The target is the ribosomal protein S18 acetylase RimI-like enzyme from Sinobaca, and the binder is a 63-residue minibinder.

Target sequence: MNIRKMTEADIPKVQETAESSWREAYEGLIEKDAQDRFLEYAYSSQMLKMRLKRSVFFVAEEEDVVSGFINVTYPNGDRESVLAALYVRPEYQRMGTGEALFRACFDVLEEADVLTLNVEAENEKGTAFYKKHGFVEVERMEETIGEDTFQSILMKKSFLS
Starting binder sequence: RRRRRRRRRRRRRIRREARAIIRLFREALRGPGNDSVFKLLLDIGENDPELFNEVLKRQPFFI

Predicted starting complex, target first:
């Protein structure tokens, strides 16, 4: 397993990993047409090129596959960053890939006091991972995507000692 | 002068704008694709990183 910064050359493999991981995470929670539209909006080549310019991605490599990726924003003027995405392909889960990707972000987050994310409340793997890594629930909101209604959880991790 | 009051007003405005953008995005996901919402998200990301990051904070999924 090799962890490194993403480049534009990785876009096709990141798109494959996003589709695989996102669909597995939200199977039965979000209808397929809404999944398709979300993936096109968030993971199109144009959107990924812009996101690479405005934020940081790390990829995990396993041979010729991107087994996972993470996306974080640079700390802002209030010393806050967002963990926008963390995905690991189903076949590579439980191998420490998510933790390795998260640890790779620490240099980028050196100037951050707080890291925030939103996660769907029924995503048990995601919420358990974030709680293990020091995130706490701050707020819940009801959200609607496509024809589906669900709860999202705003979680925060403090770096203040 | 450019004190905490001016910063606080700007943050409130950005939060309000991000909520409006999220509503547009949710609506675009209900039906056929919407190129104008997609182009808006790209334009914001290219030209207004503070607003884009606030939109990312409020998107409904951890992705």
């Amino acid at each position: 397993m090799n962890i490194r910064k993403m480049t534009e050359a990785d876009i096709p493999k990141v798109q494959e990993t996003a589709e695989s991981s996102w669909r597995e995470a939200y199977e039965g929670l979000i209808e397929k047409d809404a999944q398709d539209r979300f993936l096109e909006y968030a993971y199109s080549s144009q959107m990924l090129k812009m996101r690479l310019k405005r934020s940081v991605f790390f990829v995990a490599e396993e041979e010729d596959v991107v087994s996972g990726f993470i996306n974080v924003t640079y700390p802002n003027g209030d010393r806050e960053s967002v963990l926008a995405a963390l995905y690991v392909r189903p076949e590579y889960q439980r191998m420490g890939t998510g933790e390795a990707l998260f640890r790779a972000c620490f240099d980028v987050l050196e100037e951050a006091d707080v890291l925030t994310l939103n996660v769907e409340a029924e995503n048990e793997k995601g919420t358990a991972f974030y709680k293990k890594h020091g995130f706490v629930e701050v707020e819940r909101m009801e959200e609607t995507i496509g024809e589906d209604t669900f709860q999202s959880i705003l979680m925060k991790k403090s770096f203040l000692s | 002068r450019r004190r905490r009051r001016r910063r606080r007003r700007r943050r409130r405005r950005i939060r309000r704008e991000a909520r409006a953008i999220i509503r547009l995005f949710r609506e675009a996901l209900r039906g056929p694709g919407n190129d104008s919402v997609f182009k808006l998200l790209l334009d914001i990301g290219e030209n207004d990183p503070e607003l884009f990051n606030e939109v990312l904070k409020r998107q409904p999924f951890f992705i």

Every structure and every outcome below was computed, not measured, so real experiments could disagree.

Trial 1 combined two mutations in the binder: lysine 57 to arginine, in helix 3, and phenylalanine 62 to leucine, in the C-terminal tail. The calculation saw essentially no change in predicted affinity, and the parent sequence stayed as it was. Lys57 had paired with the target's Glu80 and lain against Val82; Arg57 kept Val82 but lost the salt bridge. Leu62 still touched the target's Ala85 and Leu86, swapping Tyr130 for Leu117. Both replacements preserved the general character of the side chain, positive at 57 and greasy at 62, which may be why so little changed.

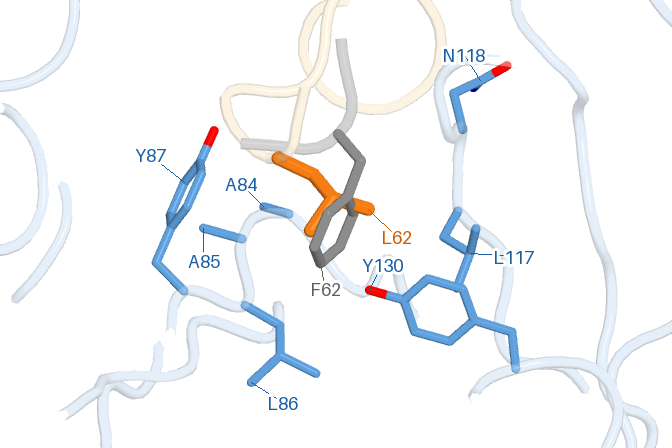
Close-up of phenylalanine 62 to leucine, with the old side chain in gray, the new one in orange and target residues including Ala85, Leu86, Leu117 and Tyr130 in blue. In every panel, a dashed line is a polar contact in that particular model; the text follows the consensus of the predictions, so the two can differ.

Trial 2 took alanine 28 to methionine, in helix 1, and leucine 42 to alanine, in helix 2. The pair was strongly disfavored by the calculation, so the parent sequence was kept. In the parent, Ala28 sat against the target's Tyr41, and Leu42 against Gln46 and Met47. The new complex was not modelled with enough certainty to read its contacts. A plausible factor is that alanine is too small to fill leucine's place beside Met47, though the trial can't separate the two mutations.

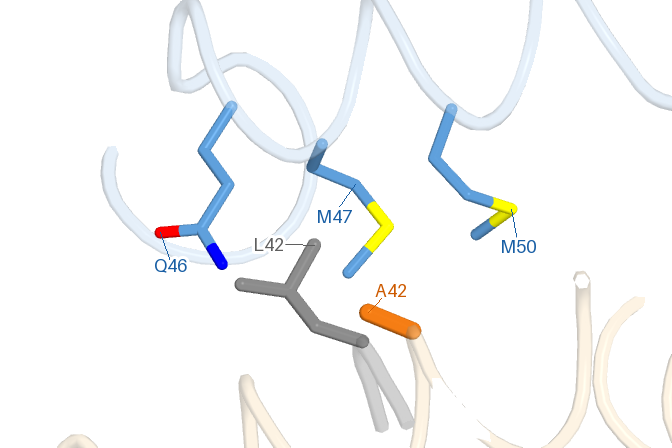
Close-up of leucine 42 to alanine, with the target's Gln46, Met47 and Met50.

Trial 3 also changed position 42, this time leucine 42 to valine, together with arginine 58 to valine in helix 3. Predicted affinity decreased, and the parent sequence stood. Val42 still met the target's Gln46 but no longer reached Met47, as might be expected of a shorter side chain. Position 58 made only glancing contact before and after, first with Asn118 and then with Asn118 and Glu143. Elsewhere, the binder's Leu29 lost its contact with the target's Ile145.

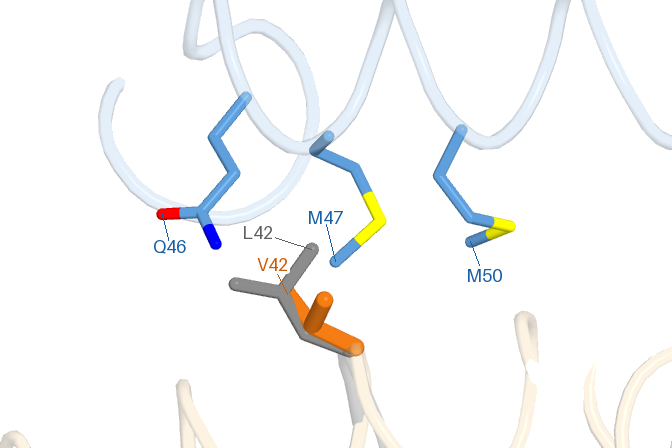
Close-up of leucine 42 to valine, with the target's Gln46, Met47 and Met50.

Trial 4 paired alanine 28 to tyrosine, in helix 1, with proline 60 to lysine, in the tail. This was disfavored by the calculation and not carried forward. Tyr28 touched the target's Arg37 instead of Tyr41. Pro60 had rested on Glu143, Ile145 and Phe150; Lys60 left all three and formed a salt bridge with Glu120. That new charge pair evidently did not make up for the other losses, which included two backbone hydrogen bonds, from the binder's Asn34 to Tyr41 and from its Phe62 to Tyr87.

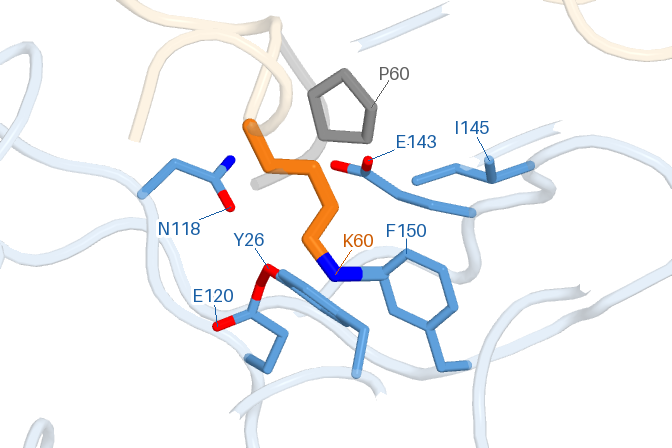
Close-up of proline 60 to lysine, with target residues including Glu120, Glu143, Ile145 and Phe150.

Trial 5 joined alanine 28 to glycine, in helix 1, with glutamate 46 to aspartate, at the end of helix 2. Predicted affinity decreased, and the parent sequence remained. Ala28 had touched the target's Tyr41, while Glu46 had lain against Met50 and paired with Lys53. The model gave no dependable placement for either new residue, so the contacts cannot explain the result. Aspartate has the same charge but a shorter reach, which could have weakened the pairing with Lys53.

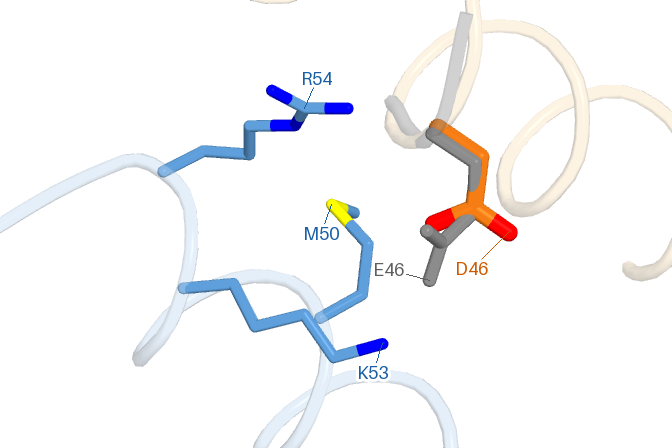
Close-up of glutamate 46 to aspartate, with the target's Met50, Lys53 and Arg54.

Trial 6 changed arginine 30 to threonine, near the end of helix 1, and leucine 42 to asparagine, in helix 2. The combination was disfavored by the calculation, leaving the parent sequence in place. Arg30 had formed a salt bridge with the target's Glu147 and a hydrogen bond to the backbone of Gly146; Thr30 merely touched Gly146 and Ile145. Asn42 kept Gln46 but lost Met47. The loss of a positive charge facing Glu147 probably contributed, but a polar residue at 42 may have too.

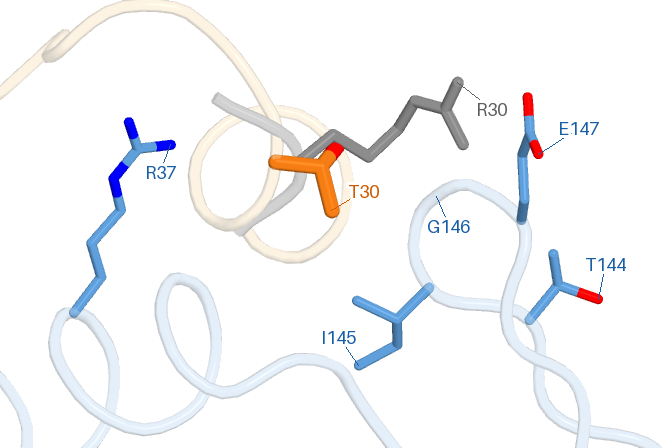
Close-up of arginine 30 to threonine, with target residues including Ile145, Gly146 and Glu147.

Trial 7 tested leucine 42 to phenylalanine, in helix 2, alongside phenylalanine 61 to leucine, in the tail. Predicted affinity decreased, and the parent sequence was retained. Phe42 stayed on the target's Gln46 but traded Met47 for Met50. Phe61 had covered Tyr26, Phe38 and Phe150, whereas Leu61 held no lasting contact. Losing an aromatic side chain from that greasy, partly aromatic patch is a reasonable explanation, although the larger residue at 42 was never tested alone.

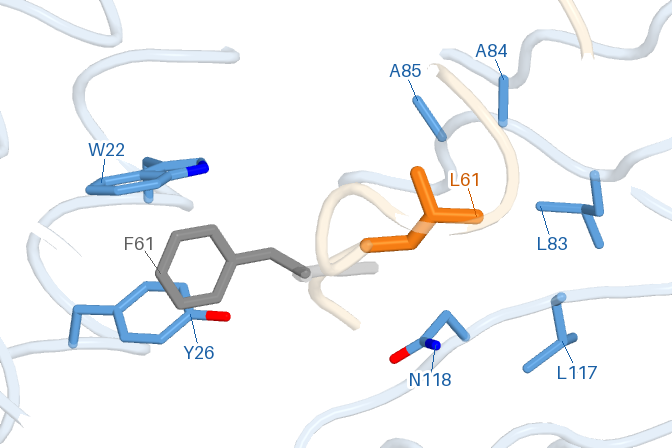
Close-up of phenylalanine 61 to leucine, with target residues including Trp22, Tyr26, Leu83 and Leu117.

Trial 8 brought together asparagine 53 to alanine and glutamine 59 to isoleucine, both in helix 3. The pair was favored by the calculation, and this binder became the new parent sequence. Asn53 had touched the target's Thr73, a contact Ala53 did not keep. Gln59 had only grazed Phe38 and Asn118, while Ile59 settled against Phe38. A greasy side chain suits an aromatic neighbor better than a polar one, so position 59 may have helped, but the two mutations were not separated. The binder's Phe61 also gained a backbone hydrogen bond to Tyr87.

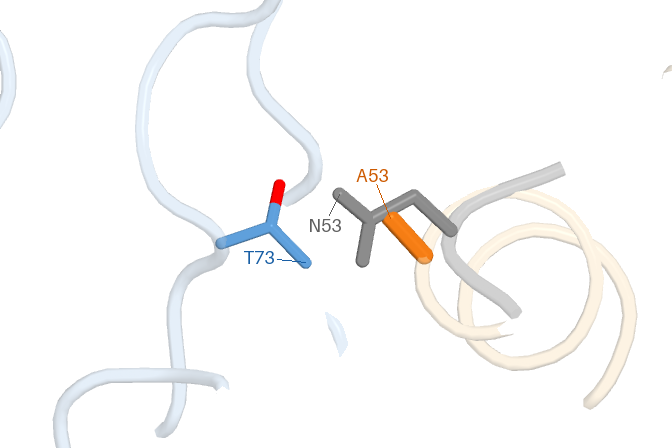
Close-up of asparagine 53 to alanine, with the target's Thr73.

Trial 9 made arginine 11 to lysine, in helix 1, and leucine 56 to tyrosine, in helix 3. Predicted affinity was practically unchanged, and the parent sequence was not replaced. Lys11 preserved the salt bridge with the target's Asp78. Leu56 had touched only Arg51; Tyr56 added contacts with Thr73 and Ala84 and hydrogen bonds to Arg51 and Asn71. Those gains may have been offset by losses nearby, since the binder's Phe52 dropped Met47 and Arg51, and its Phe61 lost the backbone hydrogen bond to Tyr87.

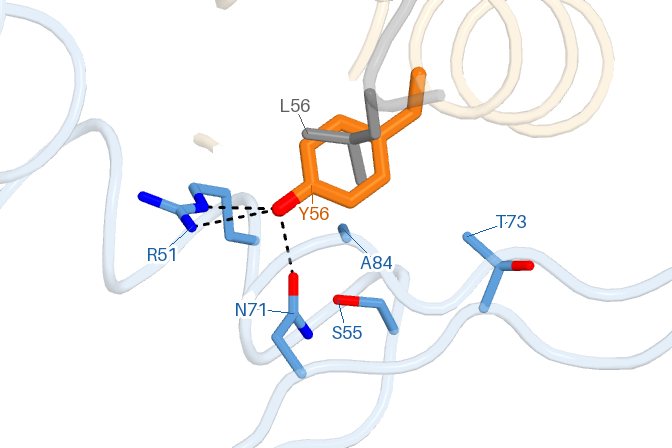
Close-up of leucine 56 to tyrosine, with target residues including Arg51, Asn71, Thr73 and Ala84.

Trial 10 combined arginine 15 to methionine, in helix 1, with proline 49 to histidine, at the start of helix 3. The calculation strongly disfavored it, and the parent sequence carried on. Position 15 had no lasting target contact before or after. His49 kept Pro49's contact with the target's Arg54 and even added a hydrogen bond. The binder's Phe52 did lose Met47 and Arg54, but the contacts do not really account for so large a drop.

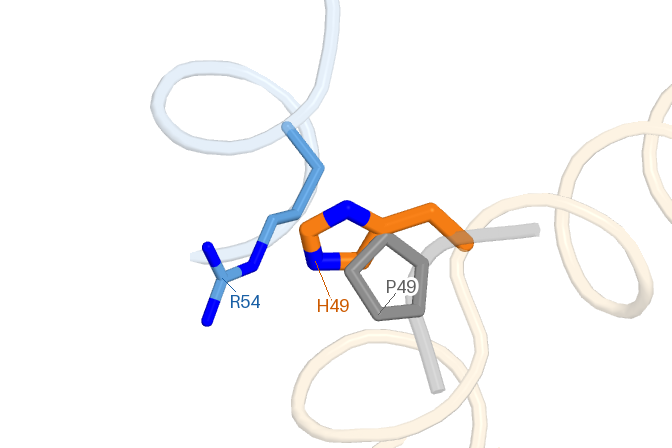
Close-up of proline 49 to histidine, with the target's Arg54.

Trial 11 paired glutamate 46 to lysine, in helix 2, with phenylalanine 61 to methionine, in the tail. Predicted affinity decreased greatly, so the parent sequence was unchanged. Glu46 had formed a salt bridge with the target's Lys53. Lys46 could not, and touched Met50 instead, though its backbone hydrogen bond to Arg54 survived. Met61 left Phe38 for a new greasy group: Leu83, Ala84, Ala85, Leu117 and Tyr130. Placing a positive charge beside Lys53 and Arg54 likely hurt, whatever Met61 contributed.

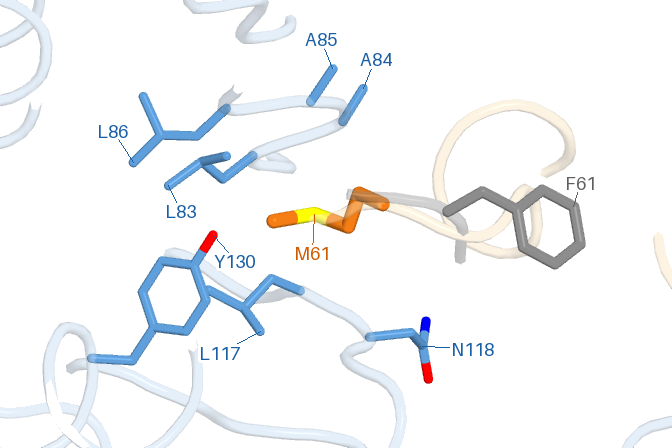
Close-up of phenylalanine 61 to methionine, with target residues including Leu83, Ala84, Ala85, Leu117 and Tyr130.

Trial 12 changed glutamate 46 to glutamine, in helix 2, and leucine 56 to alanine, in helix 3. Together they were strongly disfavored by the calculation, and the parent sequence stayed. Glu46 had paired with the target's Lys53, and Leu56 had lain against Arg51. The new complex was too uncertain for its contacts to be interpreted. Glutamine is similar in size to glutamate but uncharged, so the lost attraction to Lys53 is one possible cause; the trimmed side chain at 56 is another.

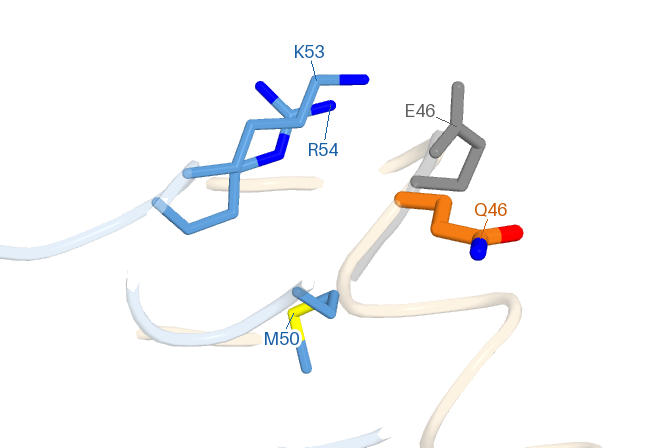
Close-up of glutamate 46 to glutamine, with the target's Met50, Lys53 and Arg54.

Trial 13 took glutamate 46 to leucine, in helix 2, and proline 60 to glutamine, in the tail. Predicted affinity decreased, and the parent sequence was kept. Leu46 gave up the salt bridge with the target's Lys53 for a contact with Met50, while keeping its backbone hydrogen bond to Arg54. Gln60 moved from Glu143 to Phe150. Greasy contact with Met50 seems a poor substitute for the lost charge pairing, but Gln60 may share the blame.

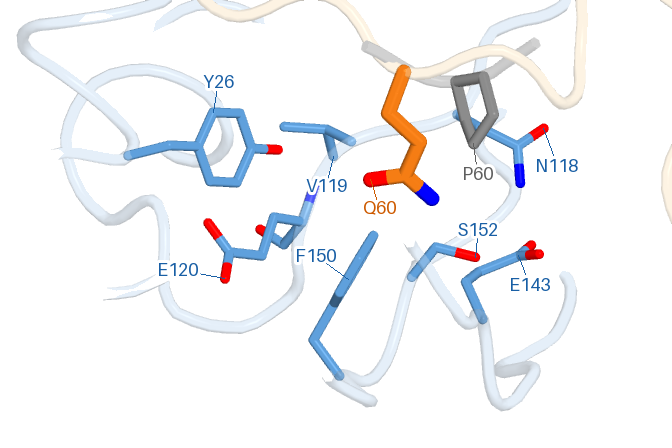
Close-up of proline 60 to glutamine, with target residues including Glu120, Glu143 and Phe150.

Trial 14 introduced phenylalanine 52 to aspartate and arginine 58 to serine, both in helix 3. This was disfavored by the calculation, and the parent sequence persisted. Phe52 had spread over the target's Met47, Met50, Arg51 and Arg54; Asp52 retained only Arg51, through a salt bridge. Ser58 just brushed Asn118 and Glu143, where Arg58 had made no lasting contact. One charge pair probably could not replace the broad contact of an aromatic ring with the two methionines.

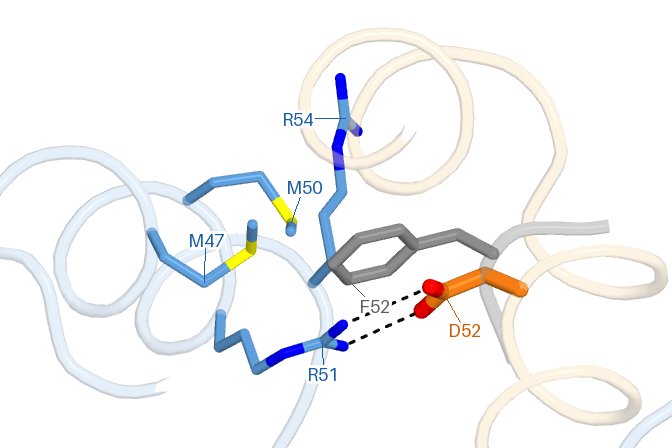
Close-up of phenylalanine 52 to aspartate, with the target's Met47, Met50, Arg51 and Arg54.

Trial 15 made arginine 7 to aspartate, in helix 1, and phenylalanine 61 to leucine, in the tail. The calculation rated it level with the parent sequence, which was not replaced. Arg7 had only skimmed the target's Gly77, and Asp7 made no lasting contact. Phe61 had touched Phe38 and formed a backbone hydrogen bond to Tyr87; Leu61 lost both and only brushed Tyr26 and Ala84. The contacts alone would suggest a loss, so they leave this result unexplained.

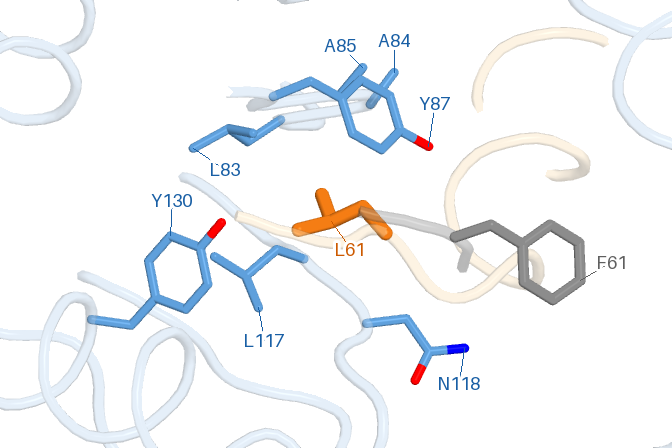
Close-up of phenylalanine 61 to leucine, with target residues including Ala84, Tyr87, Leu117 and Tyr130.

Trial 16 altered two neighbors near the end of helix 1: leucine 29 to phenylalanine and arginine 30 to aspartate. Predicted affinity decreased, and the parent sequence held. Phe29 kept the target's Arg37 and Phe38 and gained Ala34 and Ile145, but lost Tyr41 and its backbone hydrogen bond to Arg37. Arg30 had paired with Glu147; Asp30 paired with Arg37 instead. Reversing the charge next to Glu147 is a likely contributor, though the bulkier residue at 29 could also have mattered.

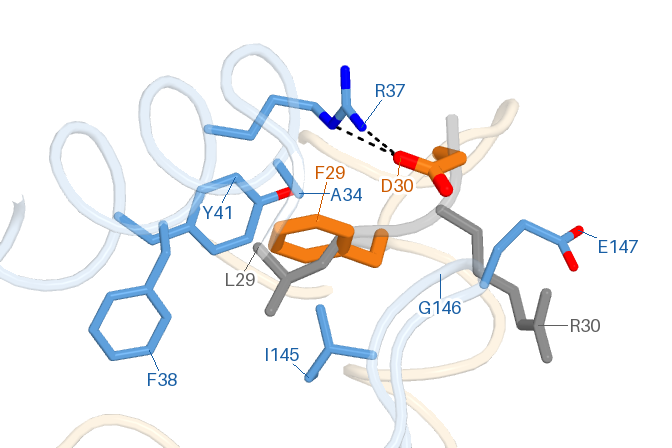
Close-up of leucine 29 to phenylalanine and arginine 30 to aspartate, with target residues including Arg37, Phe38, Tyr41 and Glu147.

Trial 17 combined lysine 57 to arginine, in helix 3, with proline 60 to glutamate, in the tail. It was favored by the calculation and became the parent sequence. Lys57 had touched only the target's Val82; Arg57 also reached Thr116, Leu117, Asn118 and Leu154, with a hydrogen bond to Asn118. Pro60 had rested on Glu143, whereas Glu60 formed a salt bridge with Arg51, hydrogen bonds to Tyr43 and Tyr87, and a contact with Phe38. The negative charge facing Arg51 probably helped, but the trial does not divide the credit between the two mutations.

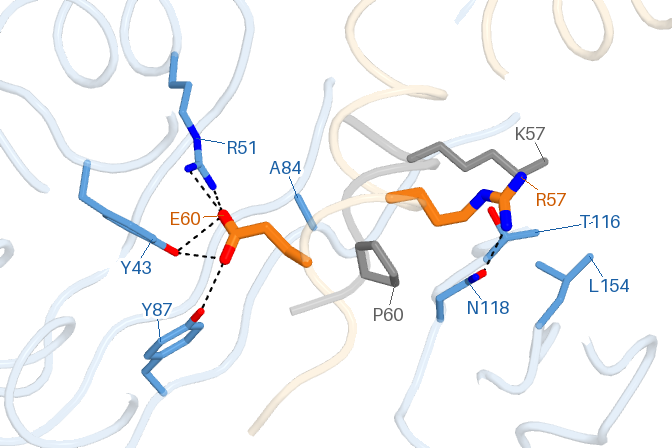
Close-up of lysine 57 to arginine and proline 60 to glutamate, with target residues including Tyr43, Arg51, Tyr87 and Asn118.

That binder was the best of the run, and its predicted affinity was far above that of the starting design. It carries four mutations: asparagine 53 to alanine, lysine 57 to arginine, glutamine 59 to isoleucine and proline 60 to glutamate.

Final binder sequence: RRRRRRRRRRRRRIRREARAIIRLFREALRGPGNDSVFKLLLDIGENDPELFAEVLRRIEFFI

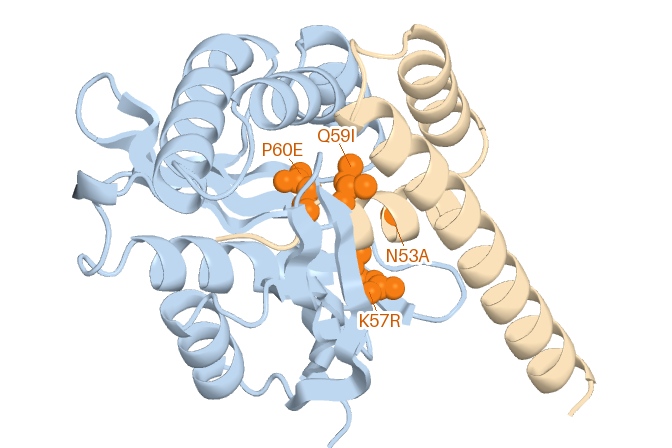
The whole final complex, with the target in pale blue, the binder in pale orange and the side chains that differ from the start shown as orange spheres.

As for what this target wants from a binder, the predictions favor greasy side chains over its Phe38, Tyr41, Met47 and Met50. The binder's Phe25, Leu29, Phe38, Leu42 and Phe52 do that work in the final model. Leucine looks like the best choice at 42, since alanine, valine, asparagine and phenylalanine all came out worse there, and small alanine suited 28 better than glycine, methionine or tyrosine. Each of those changes had a companion, so these are leanings, not proofs.

Charge needs to be matched locally. Glutamate at 46 faces the target's Lys53, and aspartate, glutamine, lysine and leucine were all disfavored there, again always in pairs. Positive residues suit the acidic stretches: the binder's Arg7, Arg10 and Arg11 near Asp78 and Glu80, Arg15 near Glu139, and Arg26 and Arg58 near Glu143. Arginine at 30 was also preferred to threonine or aspartate, with the same caveat.

In the last stretch, the predictions favor arginine at 57 with glutamate at 60, as a pair. Lysine and glutamine at 60 fared worse, each in other company. Position 61 is less settled: leucine was neutral in one pairing and worse in another, and methionine came with a large drop. The things to avoid are swapping broad greasy contact for a single charge, as at 52, and placing a charge beside its like.